# Mutating a minibinder against a bacterial sulfate-transporting ATPase

The target is a bacterial sulfate-transporting ATPase, or possibly one domain of it: MNSKVKVSNLQKKYNNNTVLKGISFDVDDGTIFALLGTNGAGKTTTLECMEGILKHSSDQIYINGKIGVQLQSSSLPEGIKAIEALKLFAMWNSTIVDIGLIDRLGLTGILKKQYKEMSTGQKRRLHLALAMTGDPDVIFLDEPTAGLDVEGRVALHEEIKRLKNHGKTIIIASHDMAEVESLCDKLAILKDGEIAFLGTVDELKSNVKNIYTIRLNLSSQIILDECLTCCYKGKIQDYYIFESNEVGDGLLELLTIIKNQNIDVYDIKIEHSSLEECFIDIARGNK

The starting minibinder has 64 residues: SSNVEQIIKLLKFLGRQMRDDPMVLEKLAAFMALMLELAEDEEERRRYEEVFREAFEEAERDRR

Structure prediction before any mutation:
């Protein structure tokens, strides 16, 4: 088996509510894998099953190695000092506090701070340090950069890449496609407890449609009897929304119809599809 | 509230990781001593005590 983590037909139910409907994926050794989706898609439930926090109905999770888990931001007592948390996790893992790790994560100056006194970035760095305690082979990170500014996000991403470069396997739950594009090798997109996409970031990029969205603010309602090159998608906040894979021909056709109906154009906005829009379409559907 | 619930999840995670650890009872005791010291009010203290008792009993059974 070449996979570091293997999940096969994972199901999870709470009473009569099925949260995971049979999901399957592999995570290769030494890679960064993303689990993407909106809230309620099943990301946290999936991670907690893999981490052993939740029991699961299939028992079809294989992990080759020791695991480390980044805690959610609300999972430490408000009064705990950083050094107390580090010592607790070191003791729990039968090891000592790693001074080098503390220095790399910028925690040295805040060891005596209570959790409630820490900035969001300091809390995230502490949680990453706790997850790395005991030298795990597989590291689970749940929204690791949530609430960080640009500088803090870059610093955390650099440490995650350092872990990968040292042979660690990292699994990240995220809702941020830009983060995944810059950081991860492969991803799964969850929707309603099912895998909606599974593959590399490059494979997802190849699915980005060459589609333009044409938004028109018009003086009056347009009548669309015979528009063959654009698909009307509706009206949002005074803009009529069209999609076209031939923006030049599509716009020409729309403007011709508009002119023939004596309608004035107040504004035109044209946008090309993006990877983030592709993710949103997959994760939330096209309502 | 949600902080205590997340701490309970942490205890369950750590307990499962350390099922075969001969020092698990001592580690649980040290962890809960810290949590009781840090409890903000009597309600939190009672909840931690309940979780510790359950975790201790679970660890005793799993040592078989």
């Amino acid at each position: 088996m070449n996979s570091k983590v293997k999940v096969s037909n994972l199901q999870k139910k709470y009473n009569n509510n099925t949260v995971l409907k049979g999901i399957s994926f592999d995570v290769d050794d030494g890679t960064i894998f993303a689990l993407l989706g909106t809230n309620g898609a099943g990301k946290t439930t999936t991670l907690e099953c893999m981490e052993g926090i939740l029991k699961h109905s299939s028992d079809q999770i294989y992990i080759n190695g020791k695991i480390g888990v980044q805690l959610q931001s609300s999972s430490l007592p408000e009064g705990i000092k950083a050094i107390e948390a580090l010592k607790l996790f070191a003791m729990w893992n039968s090891t000592i506090v790693d001074i080098g790790l503390i220095d790399r994560l910028g925690l040295t100056g805040i060891l005596k701070k209570q959790y409630k006194e820490m900035s969001t970035g300091q809390k995230r760095r502490l949680h990453l340090a706790l997850a790395m305690t005991g030298d795990p082979d597989v590291i689970f990170l749940d929204e690791p950069t949530a609430g960080l500014d640009v500088e803090g996000r870059v610093a955390l991403h650099e440490e995650i890449k350092r872990l990968k470069n040292h042979g660690k396997t990292i699994i990240i739950a995220s809702h941020d496609m830009a983060e995944v594009e810059s950081l991860c090798d492969k991803l799964a997109i969850l929707k309603d407890g099912e895998i909606a996409f599974l593959g590399t970031v490059d494979e997802l990029k190849s699915n980005v449609k060459n589609i333009y969205t044409i938004r028109l603010n018009l003086s009056s309602q347009i009548i669309l009897d015979e528009c063959l090159t654009c698909c009307y998608k509706g009206k949002i906040q005074d803009y009529y929304i069209f999609e076209s894979n031939e923006v030049g021909d599509g716009l020409l056709e729309l403007l011709t119809i508009i002119k023939n109906q004596n309608i004035d154009v107040y504004d035109i906005k044209i946008e090309h599809s993006s990877l983030e829009e592709c993710f949103i379409d997959i994760a939330r559907g096209n309502k | 509230s949600s902080n205590v619930e997340q701490i309970i999840k942490l205890l369950k995670f750590l307990g499962r990781q350390m099922r075969d650890d001969p020092m698990v009872l001592e580690k649980l005791a040290a962890f809960m001593a810290l949590m009781l010291e840090l409890a903000e009010d009597e309600e939190e203290r009672r909840r931690y005590e309940e979780v510790f008792r359950e975790a201790f009993e679970e660890a005793e059974r799993d040592r078989r």

Nothing here is measured; every structure and every outcome is a computed prediction.

## The first helix and the following loop

Round 1 tests L14F. In the binder's first helix, L14 rests against target W92 and makes a backbone hydrogen bond to it. The mutation seems to help predicted binding, and the variant becomes the parent, the design on which further mutations are made. F14 touches both F89 and W92 of the target. Elsewhere, binder N3 reaches target P77, and binder Q6 hydrogen-bonds to the backbone of target S74. The benefit may therefore come from a small adjustment of the helix as much as from the ring itself.

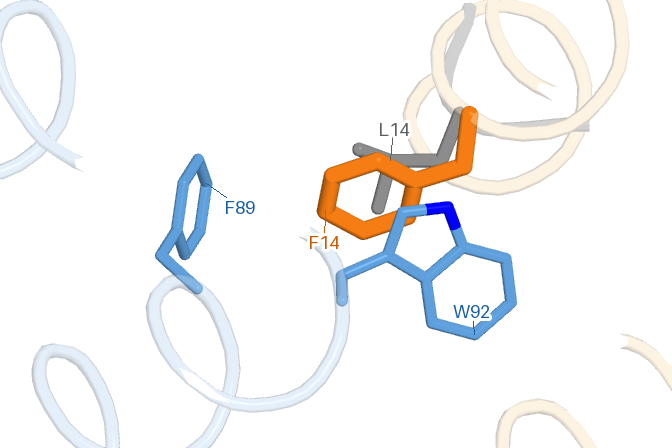
L14F beside target F89 and W92, with the old side chain in gray, the new one in orange and target residues in blue. Throughout, dashed lines are the polar contacts of just the one model drawn; the text counts only contacts that most of the models share.

Round 2 tests F14V, replacing the ring that lies against target F89 and W92. With this variant, binding is expected to decrease relative to the parent, so F14 stays. V14 touches only W92, the new contacts of binder N3 and Q6 disappear, and binder L28 loses target W92. Valine is short and branches at its β-carbon, a shape that may sit poorly in this helix.

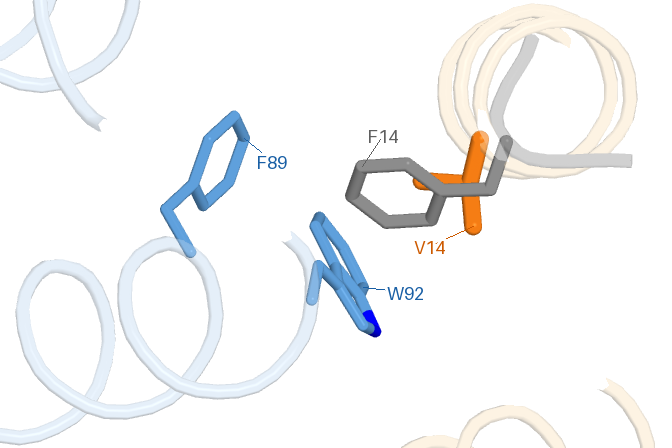
F14V beside target F89 and W92.

Round 3 tests Q6Y. Binder Q6 touches target S74 and S75 and hydrogen-bonds to the S74 backbone. Owing to Q6Y, the predicted interaction is reinforced, and this variant becomes the parent. Y6 gives up the hydrogen bond but keeps both serines and adds target L71, L76 and H127. Binder K9 gains packing against target E48 and L71, and binder K12 against target I53, although binder L34 loses target I80. The broad ring probably covers this stretch of target loop more fully than glutamine can.

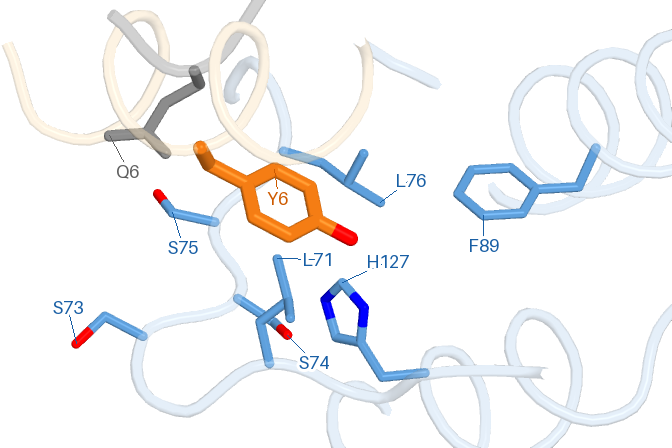
Q6Y among target L71, S74, S75, L76 and H127.

Round 4 tests F14R, placing a charged side chain where the ring meets target F89 and W92. The mutation seems not to matter for predicted binding, and the parent is retained. R14 loses F89 but lies against W92 and hydrogen-bonds to target N93. Its long aliphatic stem and the new bond may together make up for the ring.

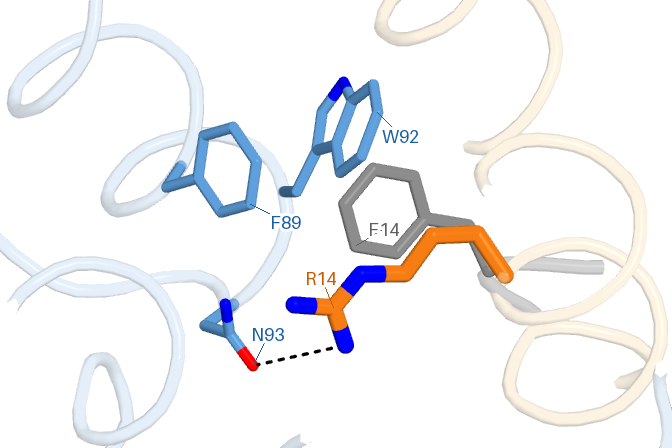
F14R beside target F89, W92 and N93.

Round 5 tests K9M. Binder K9 forms a salt bridge with target E48 and also touches target I53 and L71. With methionine in its place, binding is expected to fall far below that of the parent, which keeps K9. M9 makes no lasting contact with the target. Binder Y6 loses target L71 and S74 while gaining P77, and binder K12 loses target I53. Methionine is nearly as long as lysine but uncharged, which suggests that the salt bridge anchors this part of the helix.

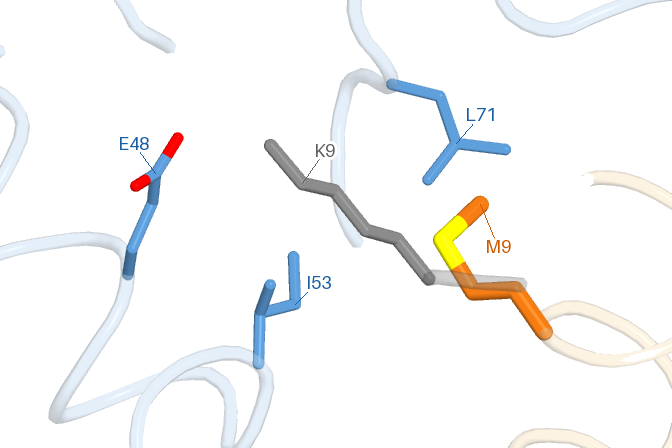
K9M beside target E48, I53 and L71.

Round 6 tests D21Y in the binder loop after the first helix, where D21 only grazes target S94. As a result of D21Y, the predicted interaction is severely undermined, and the mutation is dropped. The variant cannot be placed reliably on the target, so contacts do not explain the loss. Aspartate often stabilizes turns and helix starts, and it may play such a role here.

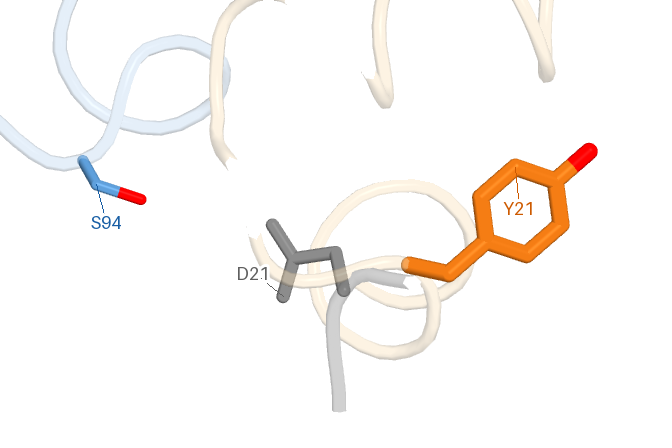
D21Y near target S94, with the variant superimposed on the parent's pose.

Round 7 tests F14L, restoring the starting residue in place of the ring that touches target F89 and W92. The reversal appears to make no real difference to predicted binding, and F14 is kept. L14 touches only W92. Phenylalanine ranks above leucine in round 1, but the parent now carries Y6. The ring's advantage may thus depend on the rest of the helix, and its contact with F89 looks dispensable.

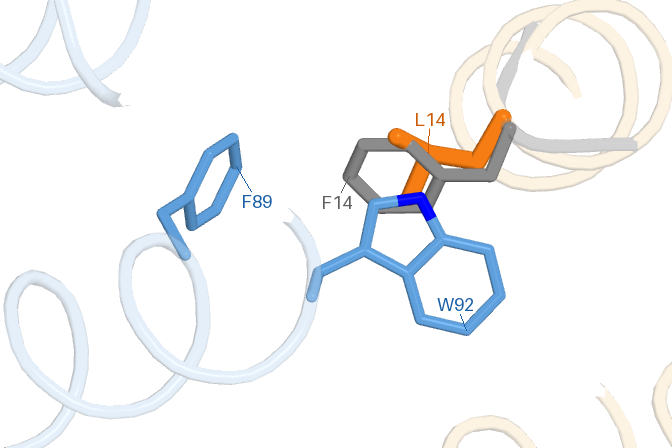
F14L beside target F89 and W92.

## Both helices around target F89 and W92

Round 8 tests K27V in the binder's second helix. K27 lies along target M91 and W92 and hydrogen-bonds to target S94 and the W92 backbone. For this variant, binding is expected to drop sharply relative to the parent, so K27 remains. V27 still touches M91 and W92 but makes neither hydrogen bond. The polar tip of lysine therefore seems to supply something that nonpolar contact alone cannot.

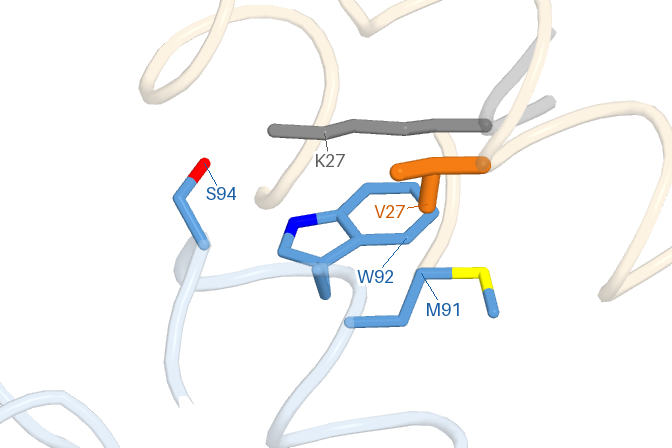
K27V beside target M91, W92 and S94.

Round 9 tests L10P in the middle of the first helix, where binder L10 rests on target F89. With L10P, the modelled interaction is greatly weakened, and the parent stands. P10 touches target L71 and S75 instead. Binder Y6 and K9 both lose L71, and K9 loses its packing against target E48. New contacts from binder I7 to target P77 and from binder L34 to target I80 do not compensate. Proline lacks the backbone amide hydrogen that a helix uses, and it probably distorts this one.

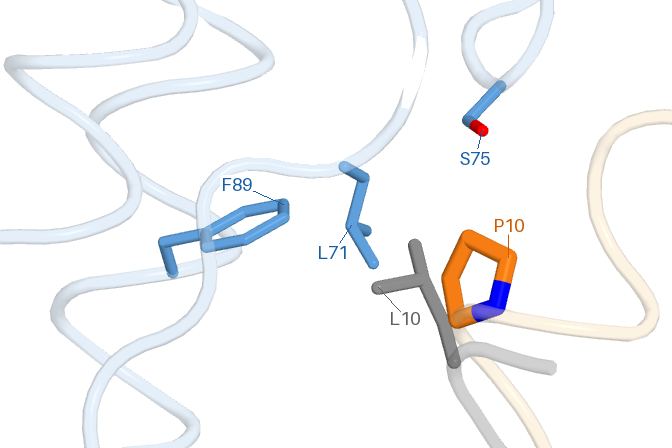
L10P beside target L71, S75 and F89.

Round 10 tests F14I, again replacing the ring against target F89 and W92. The mutation seems to hurt predicted binding and is not kept. I14 touches only W92, and binder K9 loses target L71. Leucine is the same size and also touches only W92, yet it is tolerated. The likely fault is therefore the β-branch that isoleucine shares with valine.

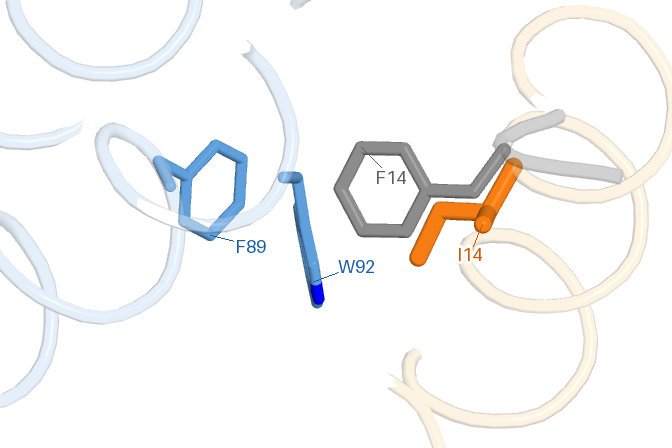
F14I beside target F89 and W92.

Round 11 tests F14Y, adding a hydroxyl to the ring that contacts target F89 and W92. Binding is expected to stay level with the parent, which keeps F14. Y14 preserves both contacts and hydrogen-bonds to target N93. The extra bond may only repay the cost of taking the hydroxyl out of water.

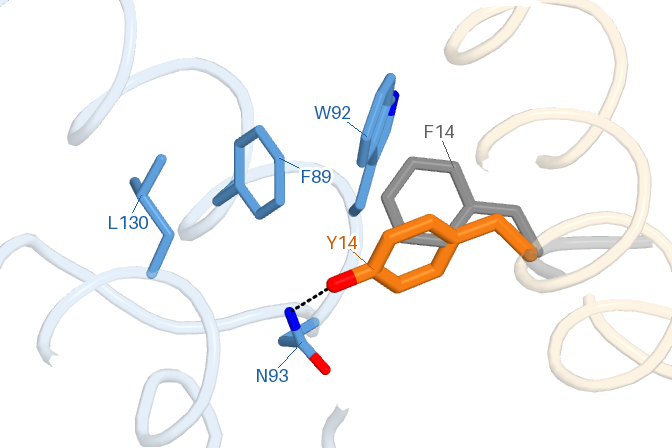
F14Y among target F89, W92, N93 and L130.

## The patch around target I53

Round 12 tests F13I. Binder F13 spreads over target E51, I53, I67 and V69. The predicted interaction is undisturbed by the mutation, and the parent is unchanged. I13 retains I53 and V69, while binder K9 loses its packing against target E48. The retained hydrophobic contacts may be the ones that matter most. A β-branch is tolerated here, so the pattern at position 14 does not extend to the whole helix.

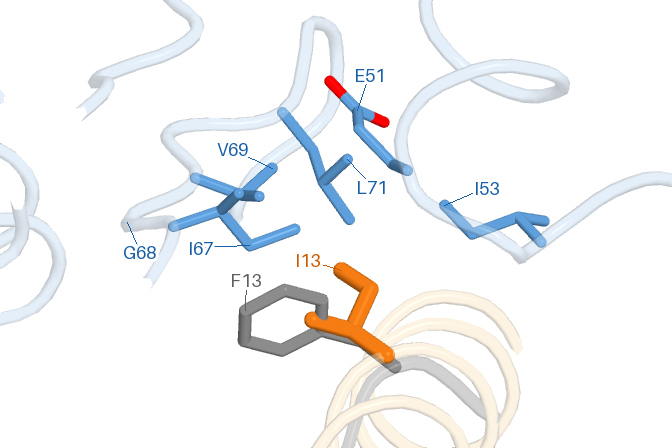
F13I among target E51, I53, I67 and V69.

Round 13 tests K12T, at a binder lysine that leans on target I53. The mutation seems to have little bearing on predicted binding and is not carried forward. T12 touches I53 as well. Unlike K9, this lysine has no salt bridge to the target, which may explain why its charge can be spared.

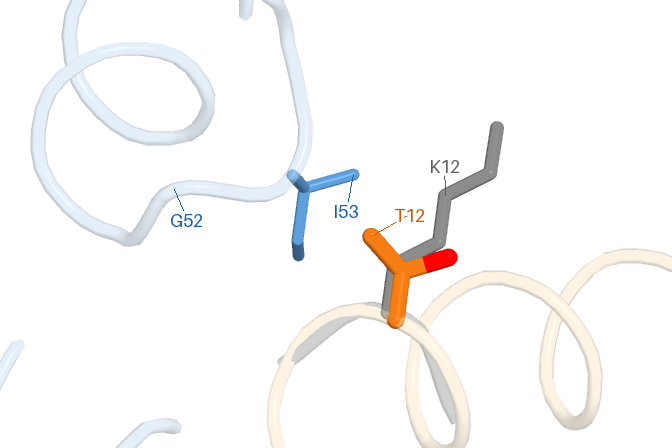
K12T beside target G52 and I53.

## The second helix

Round 14 tests F31M. Binder F31 sits against target L88 and W92. With methionine here, binding is expected to increase, and the variant becomes the parent. M31 touches the same residues, so the contacts do not account for the gain. A flexible side chain may simply fit this surface more comfortably than a rigid ring.

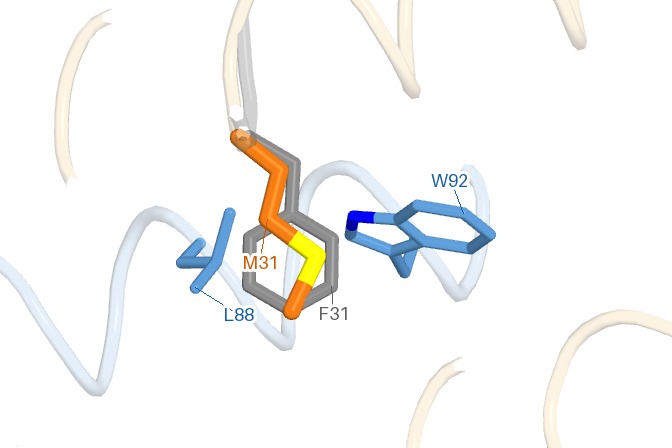
F31M beside target L88 and W92.

Round 15 tests V24F, near the start of the second helix, where binder V24 has no consistent contact with the target. Through V24F, the predicted interaction is strengthened, and the mutation is kept. F24 reaches target W92, and binder M18 gains target N93. Binder R16 and K27 lose hydrogen bonds to the backbones of target M50 and W92, respectively. Enclosing the tryptophan more fully probably outweighs those losses.

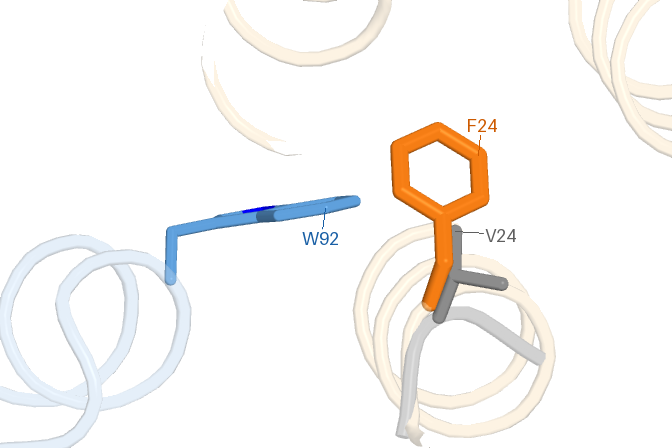
V24F beside target W92.

## The whole interface

The best design carries Q6Y+L14F+V24F+F31M. It ranks far above the start in predicted binding, and its interface is modelled with confidence.

Its sequence is: SSNVEYIIKLLKFFGRQMRDDPMFLEKLAAMMALMLELAEDEEERRRYEEVFREAFEEAERDRR

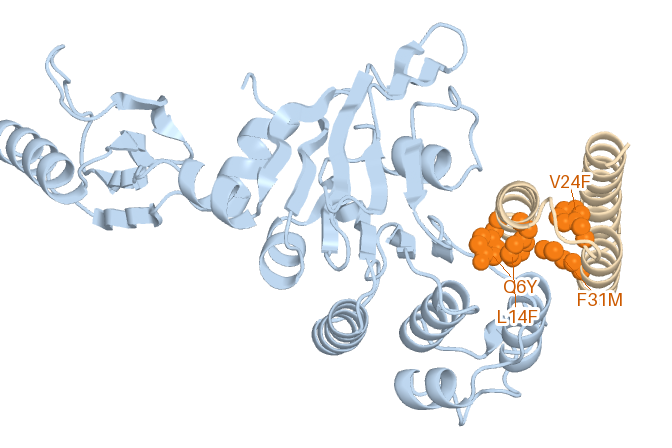
The final complex, with the target in pale blue, the binder in pale orange and the side chains that differ from the start as orange spheres.

The predictions favor a binder that surrounds target W92 with hydrophobic side chains, here F14, M18, F24, L28 and M31. Within this group they prefer phenylalanine to valine at position 24 and methionine to phenylalanine at 31. With Y6 present, position 14 accepts phenylalanine, tyrosine, leucine or arginine. At binder position 6, they favor a broad aromatic side chain against the target loop from L71 to L76.

They also favor two binder lysines: K9 for its salt bridge to target E48, and K27 for its hydrogen bonds, which in the final design go to target S94 and the M91 backbone. Binder positions 12 and 13 appear more forgiving, accepting threonine and isoleucine, respectively. The changes predicted to be worth avoiding are nonpolar replacements for K9 or K27, β-branched residues at 14, proline in place of L10, and tyrosine in place of the loop residue D21.